# Mutating a nanobody against a bacterial YbjN domain-containing protein

The target is a bacterial YbjN domain-containing protein.

Target sequence: MVTREDIQSFIDRLDGMVQEVEEVQPGLWLIQTSESAEVVVHFNPSVVVLRVRVMEPPADESRRRELYRELLELNASDLVHGSYGLEGDHVVLTDALELESLDFSEFQASFDSILLALASHMGALAPYRER

Starting nanobody, numbered sequentially rather than by an antibody scheme: QVQLQESGGGLEQPGGSLRLSCATSGVSLSDLIIGWYRQAPGKQRELVATFRDEIFIYYADFVEGRFTISRDNAKNTVYLQMNGLRPEDTAVYYCHALKWPPGSNRLDQYWGQGTQVTVSS

In silico complex, binder last:
């Protein structure tokens, strides 16, 4: 079973995109990336979760409906890892990894996939970031 | 400014129950990673339970299913229901919050003043 210390080791081995890492509570890390994304990693029983706040939905109900449809379509067709969802007043992108056989390459794939998704979906989501 | 105020501590017998409350102001709960720490005399402050986000909750191993954290966003309040109390649960319990996402490269941390829980031996 992968431990909290193993996750710390995985985070330490991330290169290139990582600018700053801080464990802000036991089992919760904030990762600052070179592309301005702030990735939260949290360790829980059975899973480790990677999570990014993407945007706040627009106030207009019609535009929110269009955004949510777009997010669901991206979940179905474009995301290899994780999914878009809602948390409070924010759109988040989240991937939950089972700890039992998790290795660094799987952790790195999730981390890299989240950053890639944010970059590649920027155009599709841009119309909904205003107002 | 973010403010945290605990209440609900007191004296209880082994096996008893208490419900702690943490009232928050100056911020929406959806912007907080919020939970409970405790500190017994002569010991370091330790994490008891916390919301990692709105879906995931973390409990320390010593909780052993006896405590439940919950939240009421309309009241901006977080609760710790403590059942099956034991003498070793005697401590000052602190509400703790991290504001996320930060406005800078650092998370802002906030602590309440603490509420005493005493479980008779």

Every structure and outcome described here is a model's prediction, not an experimental measurement.

Step 1. The binder is altered by P101Q, and its predicted grip on the target stays about the same. In CDR3, the proline only grazes target E38 and R53, and the glutamine only grazes E38. Binder E54 also loses a hydrogen bond to the backbone of target G88. With nothing gained, the starting design remains the current lead.

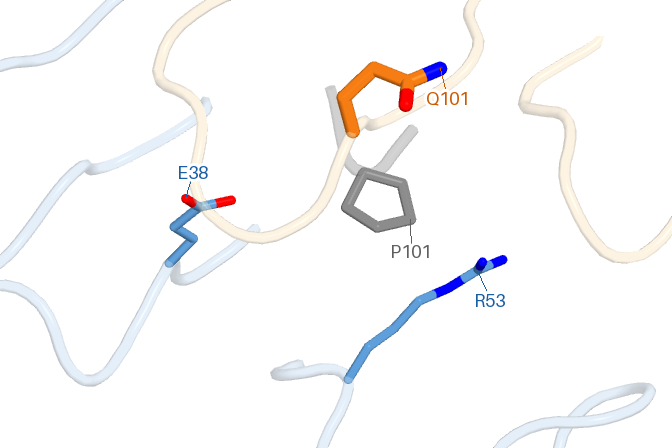
P101Q beside target E38 and R53, with the old side chain in gray, the new one in orange and target residues in blue. Dashes in these pictures mark polar contacts in a single prediction; some don't hold up in repeat predictions, and the text doesn't count them.

Step 2. For the R52S variant, predicted affinity is far lower than the current lead's. This CDR2 arginine hydrogen-bonds to target Q25 and the backbone of P26 and F43, and rests against G27 and H42. With serine, the model finds no reliable binding arrangement, probably because so short a side chain cannot span that network. The arginine stays.

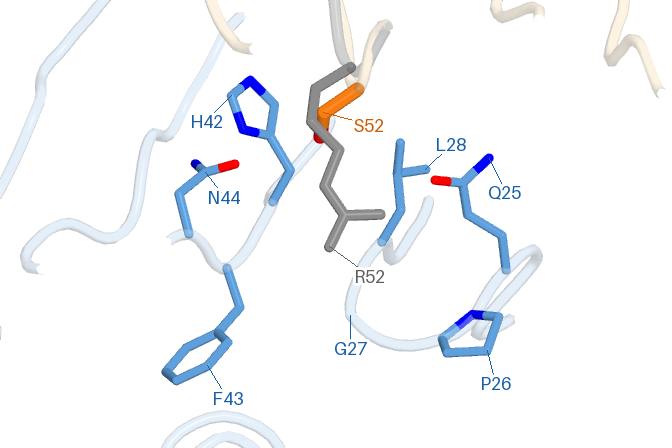
R52S overlaid on the earlier design's pose, with target Q25, P26, G27, H42 and F43.

Step 3. The interaction made by the variant with Y58F and L98A is predicted to be much weaker than the current lead's. Binder Y58 in CDR2 brushes target F43, while binder L98 in CDR3 sits against target V24. The variant cannot be placed with confidence. Losing the tyrosine hydroxyl, the leucine's bulk or both could be responsible, and neither mutation is kept.

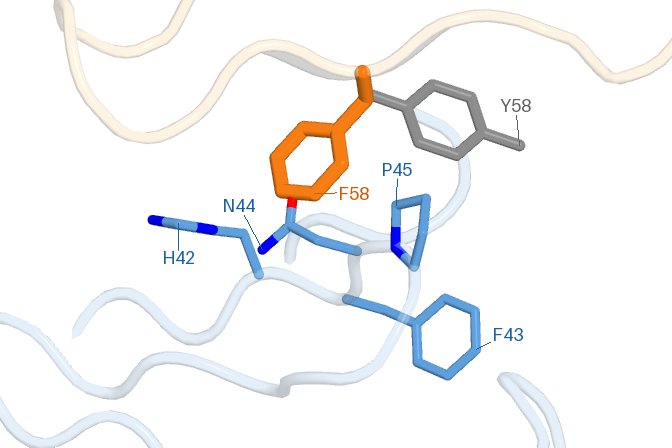
Y58F overlaid on the earlier design's pose, near target H42, F43, N44 and P45.

Step 4. When T50Y and L98I are introduced, the prediction is severely impaired binding. Binder T50 in CDR2 lightly touches target Q25, and binder L98 meets target V24, but the variant has no dependable pose to compare. Tyrosine may crowd the interface, or isoleucine's branching may fit poorly. The pair is discarded.

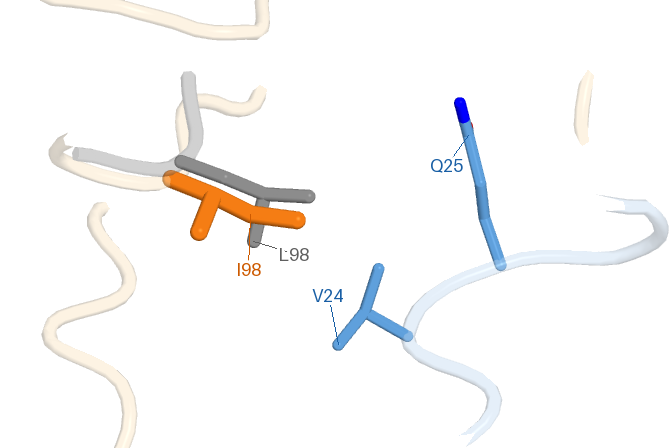
L98I beside target V24 and Q25.

Step 5. The binder receives R52K and Y58H, and its modelled grip loosens greatly. No convincing complex emerges. Lysine keeps the positive charge but lacks arginine's flat, hydrogen-bonding guanidinium group, so it may fail to engage target Q25, P26 and F43 together. That reading fits step 2, though the histidine near target F43 could also contribute. The current lead stands.

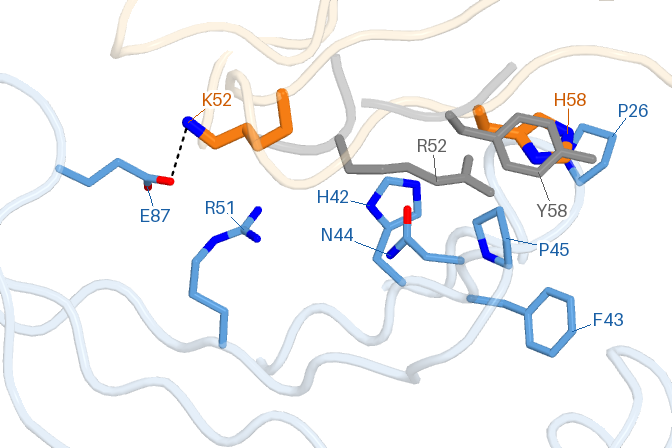
R52K and Y58H with target residues including P26, H42, F43 and N44.

Step 6. With D53S and F56N, computed affinity falls far below that of the current lead. In CDR2, D53 forms a salt bridge with target R51 and a hydrogen bond with target H42, while binder F56 covers target H42, N44, V47 and V49. The model cannot settle on a placement for the variant. Removing a charge and an aromatic ring together plausibly strips away too much, and both mutations are dropped.

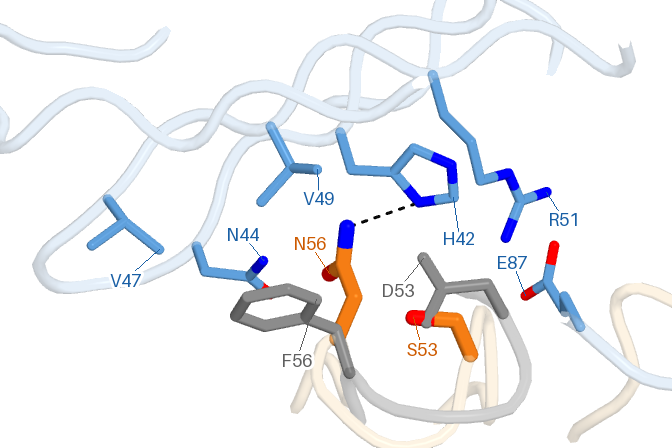
F56N and D53S with target H42, N44, V47, V49, R51 and E87.

Step 7. The interaction made by the S30N variant loses predicted strength against the current lead. The backbone of this CDR1 serine hydrogen-bonds to target R53, whereas asparagine makes no lasting contact, which suggests that the loop shifts. Binder R106 gains a salt bridge with target E20, but binder E54 loses its bond to the target G88 backbone. Serine is retained.

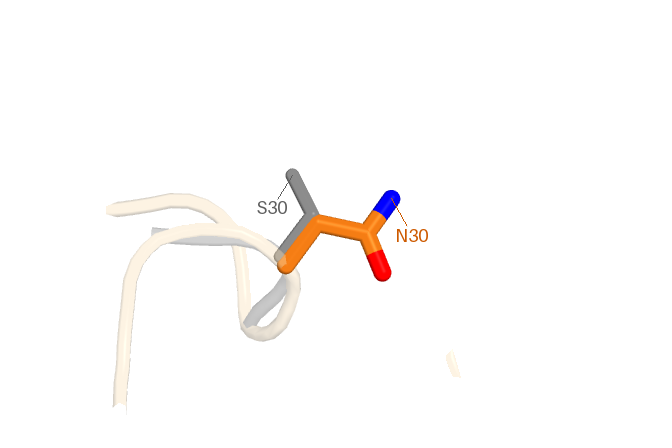
S30N with the old binder overlaid on the new pose and no target residue close enough to draw.

Step 8. If D31E and F56L are introduced, binding is expected to change little. Binder D31 in CDR1 has a salt bridge with target R53 that glutamate does not maintain. Of the phenylalanine's target partners, leucine keeps only N44. Elsewhere, binder framework residue L47 gains contact with target Q25, and binder D53 loses its hydrogen bond to target H42. The contacts do not explain why these losses cost so little. The current lead is unchanged.

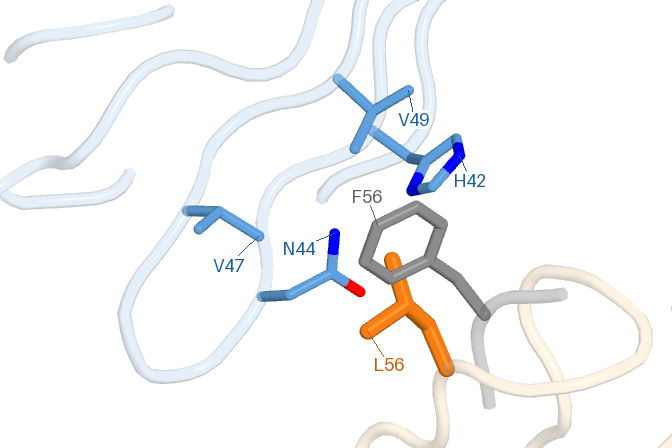
F56L facing target H42, N44, V47 and V49.

Step 9. The binder is altered by Q109K, which tightens its predicted grip. The CDR3 glutamine merely skims target V24, but lysine forms a salt bridge with E22 on a target strand. The gain belongs to this single mutation, and the likely reason is that a long, positive side chain reaches an acid that had no binder partner. This variant becomes the current lead.

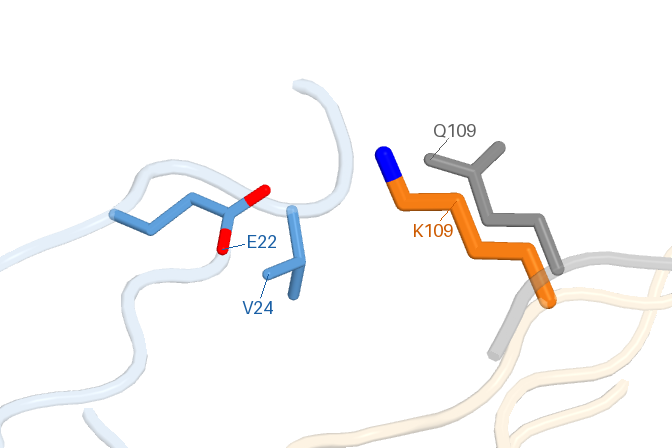
Q109K beside target E22 and V24.

Step 10. For the variant with D53L and E54R, predicted affinity is higher than the current lead's. Binder D53 hydrogen-bonds to target H42 and leans on R51, but it lies near the like charge of target E87, which binder E54 also contacts. Afterwards, binder L53 nestles against target H42 and R51, and binder R54 just reaches target T94. Binder Y58 gains packing with target F43, while binder D31 loses its salt bridge to target R53. Removing acids beside target E87 plausibly relieves repulsion, although neither mutation can be credited alone. Both join Q109K in the current lead.

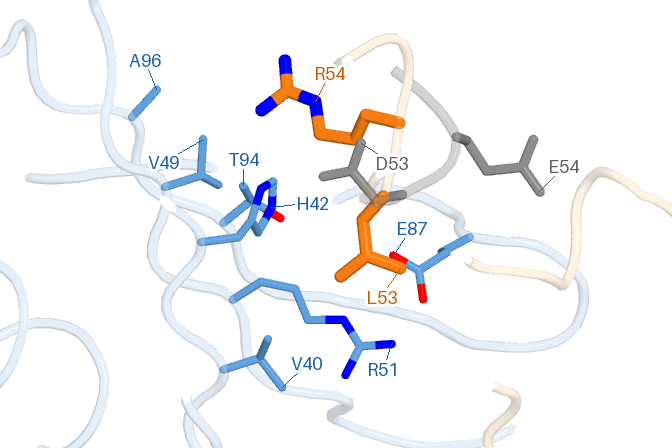
D53L and E54R with target residues including H42, R51, E87 and T94.

Step 11. The interaction made by the F56L variant is predicted to lose a great deal of strength against the current lead. Leucine again holds on to target N44 but gives up H42, V47 and V49, and binder L53 comes away from target R51. The smaller side chain may leave this patch underfilled. Yet the same mutation is tolerated in step 8, so its cost seems to depend on the surrounding sequence. This variant is set aside.

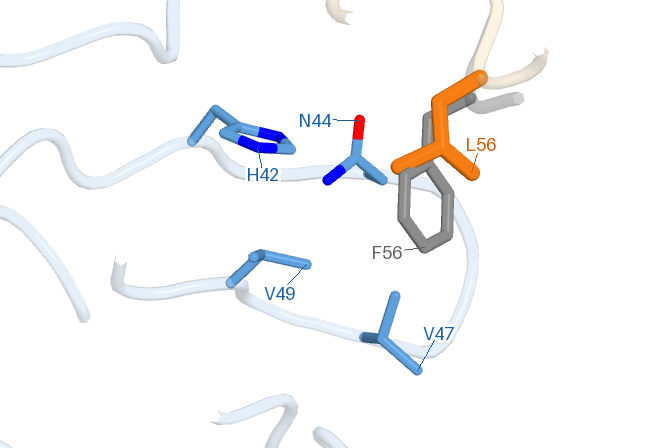
F56L beside target H42, N44, V47 and V49.

Step 12. When L53W and W100Q are introduced, predicted binding suffers badly. Binder W53 adds target V40 and E87 to the leucine's contacts. In CDR3, W100 lies across target L30, V40 and R53 and hydrogen-bonds to E38, whereas glutamine keeps only R53 and bonds to R51. Binder P101 gains a backbone hydrogen bond to target R53, but binder T50, R52 and Y58 all lose some packing. Uncovering the hydrophobic patch is a plausible cause, as is crowding at binder position 53. Neither mutation is carried forward.

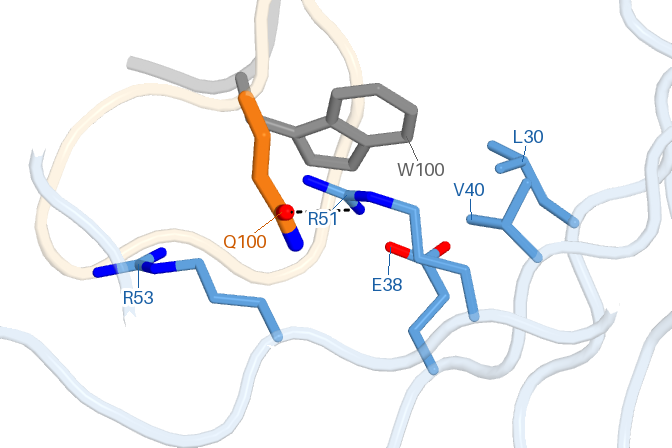
W100Q with target L30, E38, V40, R51 and R53.

Step 13. The binder takes on T50F and F56Y, and its computed grip becomes far looser. Binder F50 meets target Q25, as threonine does in the current lead, and binder Y56 keeps the phenylalanine's partners. The losses lie nearby: binder R52 leaves target G27, and binder Y58 leaves target F43. Added bulk may displace CDR2, but these modest changes do not account well for so large a drop. The pair is rejected.

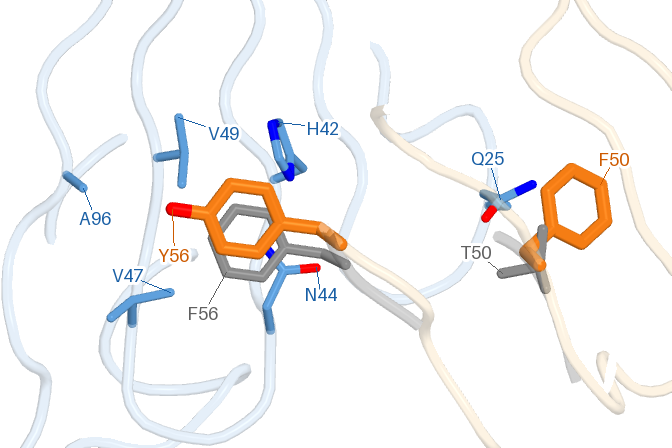
F56Y and T50F with target Q25, H42, N44, V47, V49 and A96.

Step 14. With F56I and P102D, modelled affinity is far lower than the current lead's. Isoleucine retains only target N44 from the ring's contacts. Binder P102 in CDR3 grazes target E56 and H90, while aspartate finds no stable partner. Binder L98 gains contact with target V24, but binder L47 and T50 lose target Q25, and binder Y58 loses target F43. Poorer packing, a more flexible loop or repulsion from target E56 could each contribute. The current lead stays.

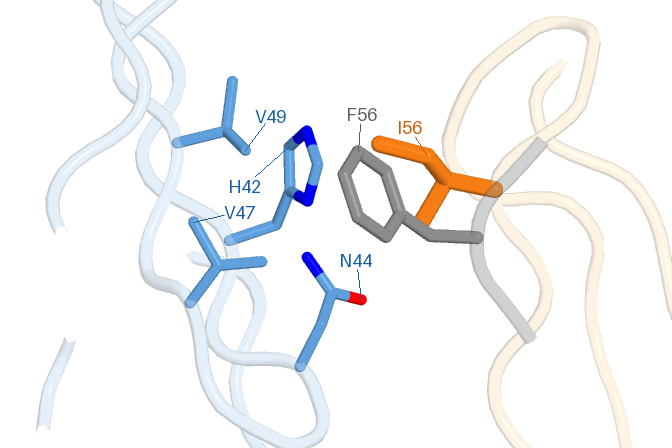
F56I facing target H42, N44, V47 and V49.

Step 15. The interaction made by the variant with I55R and F56L gains predicted strength over the current lead. Binder position 55 in CDR2 has no persistent target contact before or after, and leucine keeps target N44 and V47 while losing H42 and V49. However, binder R54 now lies against target V49 and hydrogen-bonds to T94, and binder W100 gains target R51, though binder R52 loses its packing with target G27. Only I55R separates this variant from that of step 11, so it makes the difference when leucine is present. It probably acts indirectly, perhaps by reshaping the loop. Both mutations enter the current lead.

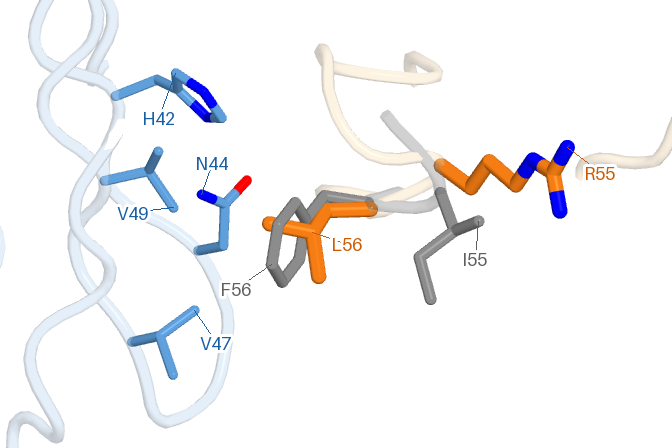
F56L and I55R with target H42, N44, V47 and V49.

Step 16. If L53G and L107F are introduced, binding is expected to weaken sharply. Glycine gives up the leucine's contacts with target H42, R51 and E87. In CDR3, F107 keeps target V24 and L30 and adds V40. Among other shifts, binder L98 gains target V24 and Q25, binder R52 loses a hydrogen bond to target N44, and binder R54 leaves target V49. A gap and extra flexibility in CDR2 may outweigh the new packing, but the phenylalanine's own effect is unknown. Both mutations are dropped.

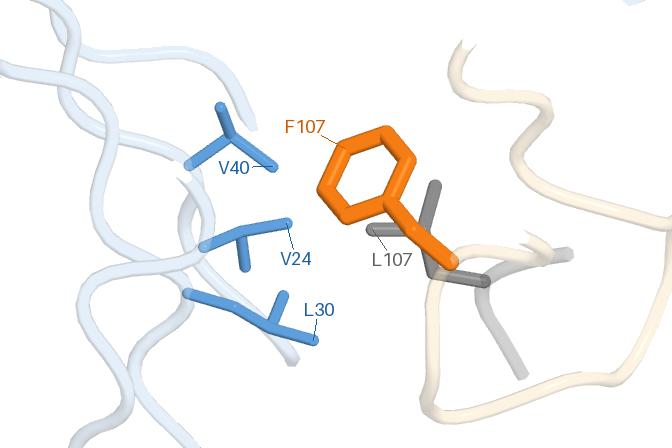
L107F beside target V24, L30 and V40.

Step 17. The binder is altered by R54H and G103L, and its predicted grip is greatly loosened. Binder R54 engages target V49 and T94, while binder G103 in CDR3 lies just within reach of target R53, E56 and H90. The variant yields no trustworthy pose. Histidine may be too short to replace arginine, or leucine may not fit the space and backbone shape that glycine allows. The current lead is retained.

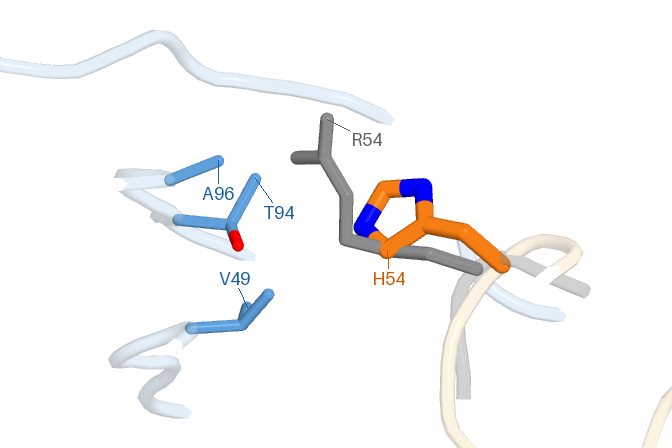
R54H overlaid on the earlier design's pose, with target V49, T94 and A96.

The best design overall is the one from step 15, carrying D53L, E54R, I55R, F56L and Q109K. It is predicted to bind far better than the starting nanobody, and its interface is modelled with confidence.

Final sequence: QVQLQESGGGLEQPGGSLRLSCATSGVSLSDLIIGWYRQAPGKQRELVATFRLRRLIYYADFVEGRFTISRDNAKNTVYLQMNGLRPEDTAVYYCHALKWPPGSNRLDKYWGQGTQVTVSS

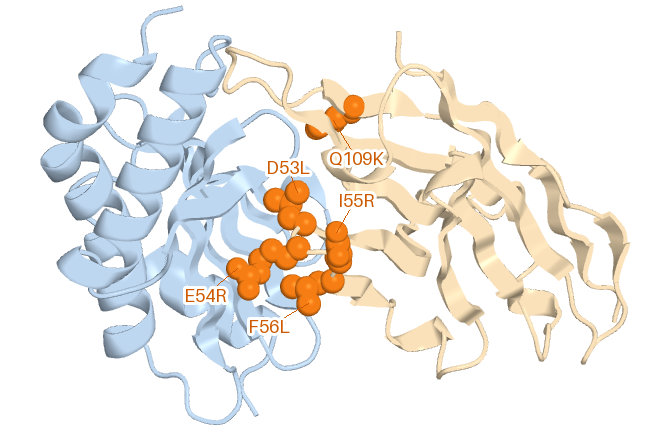
The final complex, with the target in pale blue, the binder in pale orange and side chains that differ from the start as orange spheres.

Against this target, the predictions favor an interface carried by CDR2 and CDR3. In CDR2, they favor arginine at position 52, where it hydrogen-bonds to target Q25 and N44 and to the backbone of P26, G27 and F43. At binder positions 53 and 54, leucine and arginine together are preferred over acids, probably because target E87 lies close by. Binder position 56 suits a hydrophobic side chain against target N44 and V47, but the choice depends on context: alongside binder L53 and R54, leucine does well with R55 and poorly with I55.

In CDR3, the favored design spreads W100 over target L30, V40, R51 and R53, sets L107 against target V24 and L30, and pairs a positive charge at position 109 with target E22. Supporting contacts come from binder I33 on target L28, binder L47 and T50 around target Q25, and binder Y58 on target F43.

The predictions argue against shortening binder R52 or placing asparagine at binder position 30. More tentatively, since these mutations come in pairs, they disfavor aromatic rings at binder position 50, glycine or tryptophan at 53, histidine at 54, and replacing L98 or W100. They also favor judging each mutation in its current surroundings, because the same substitution can fare very differently when a neighbor changes.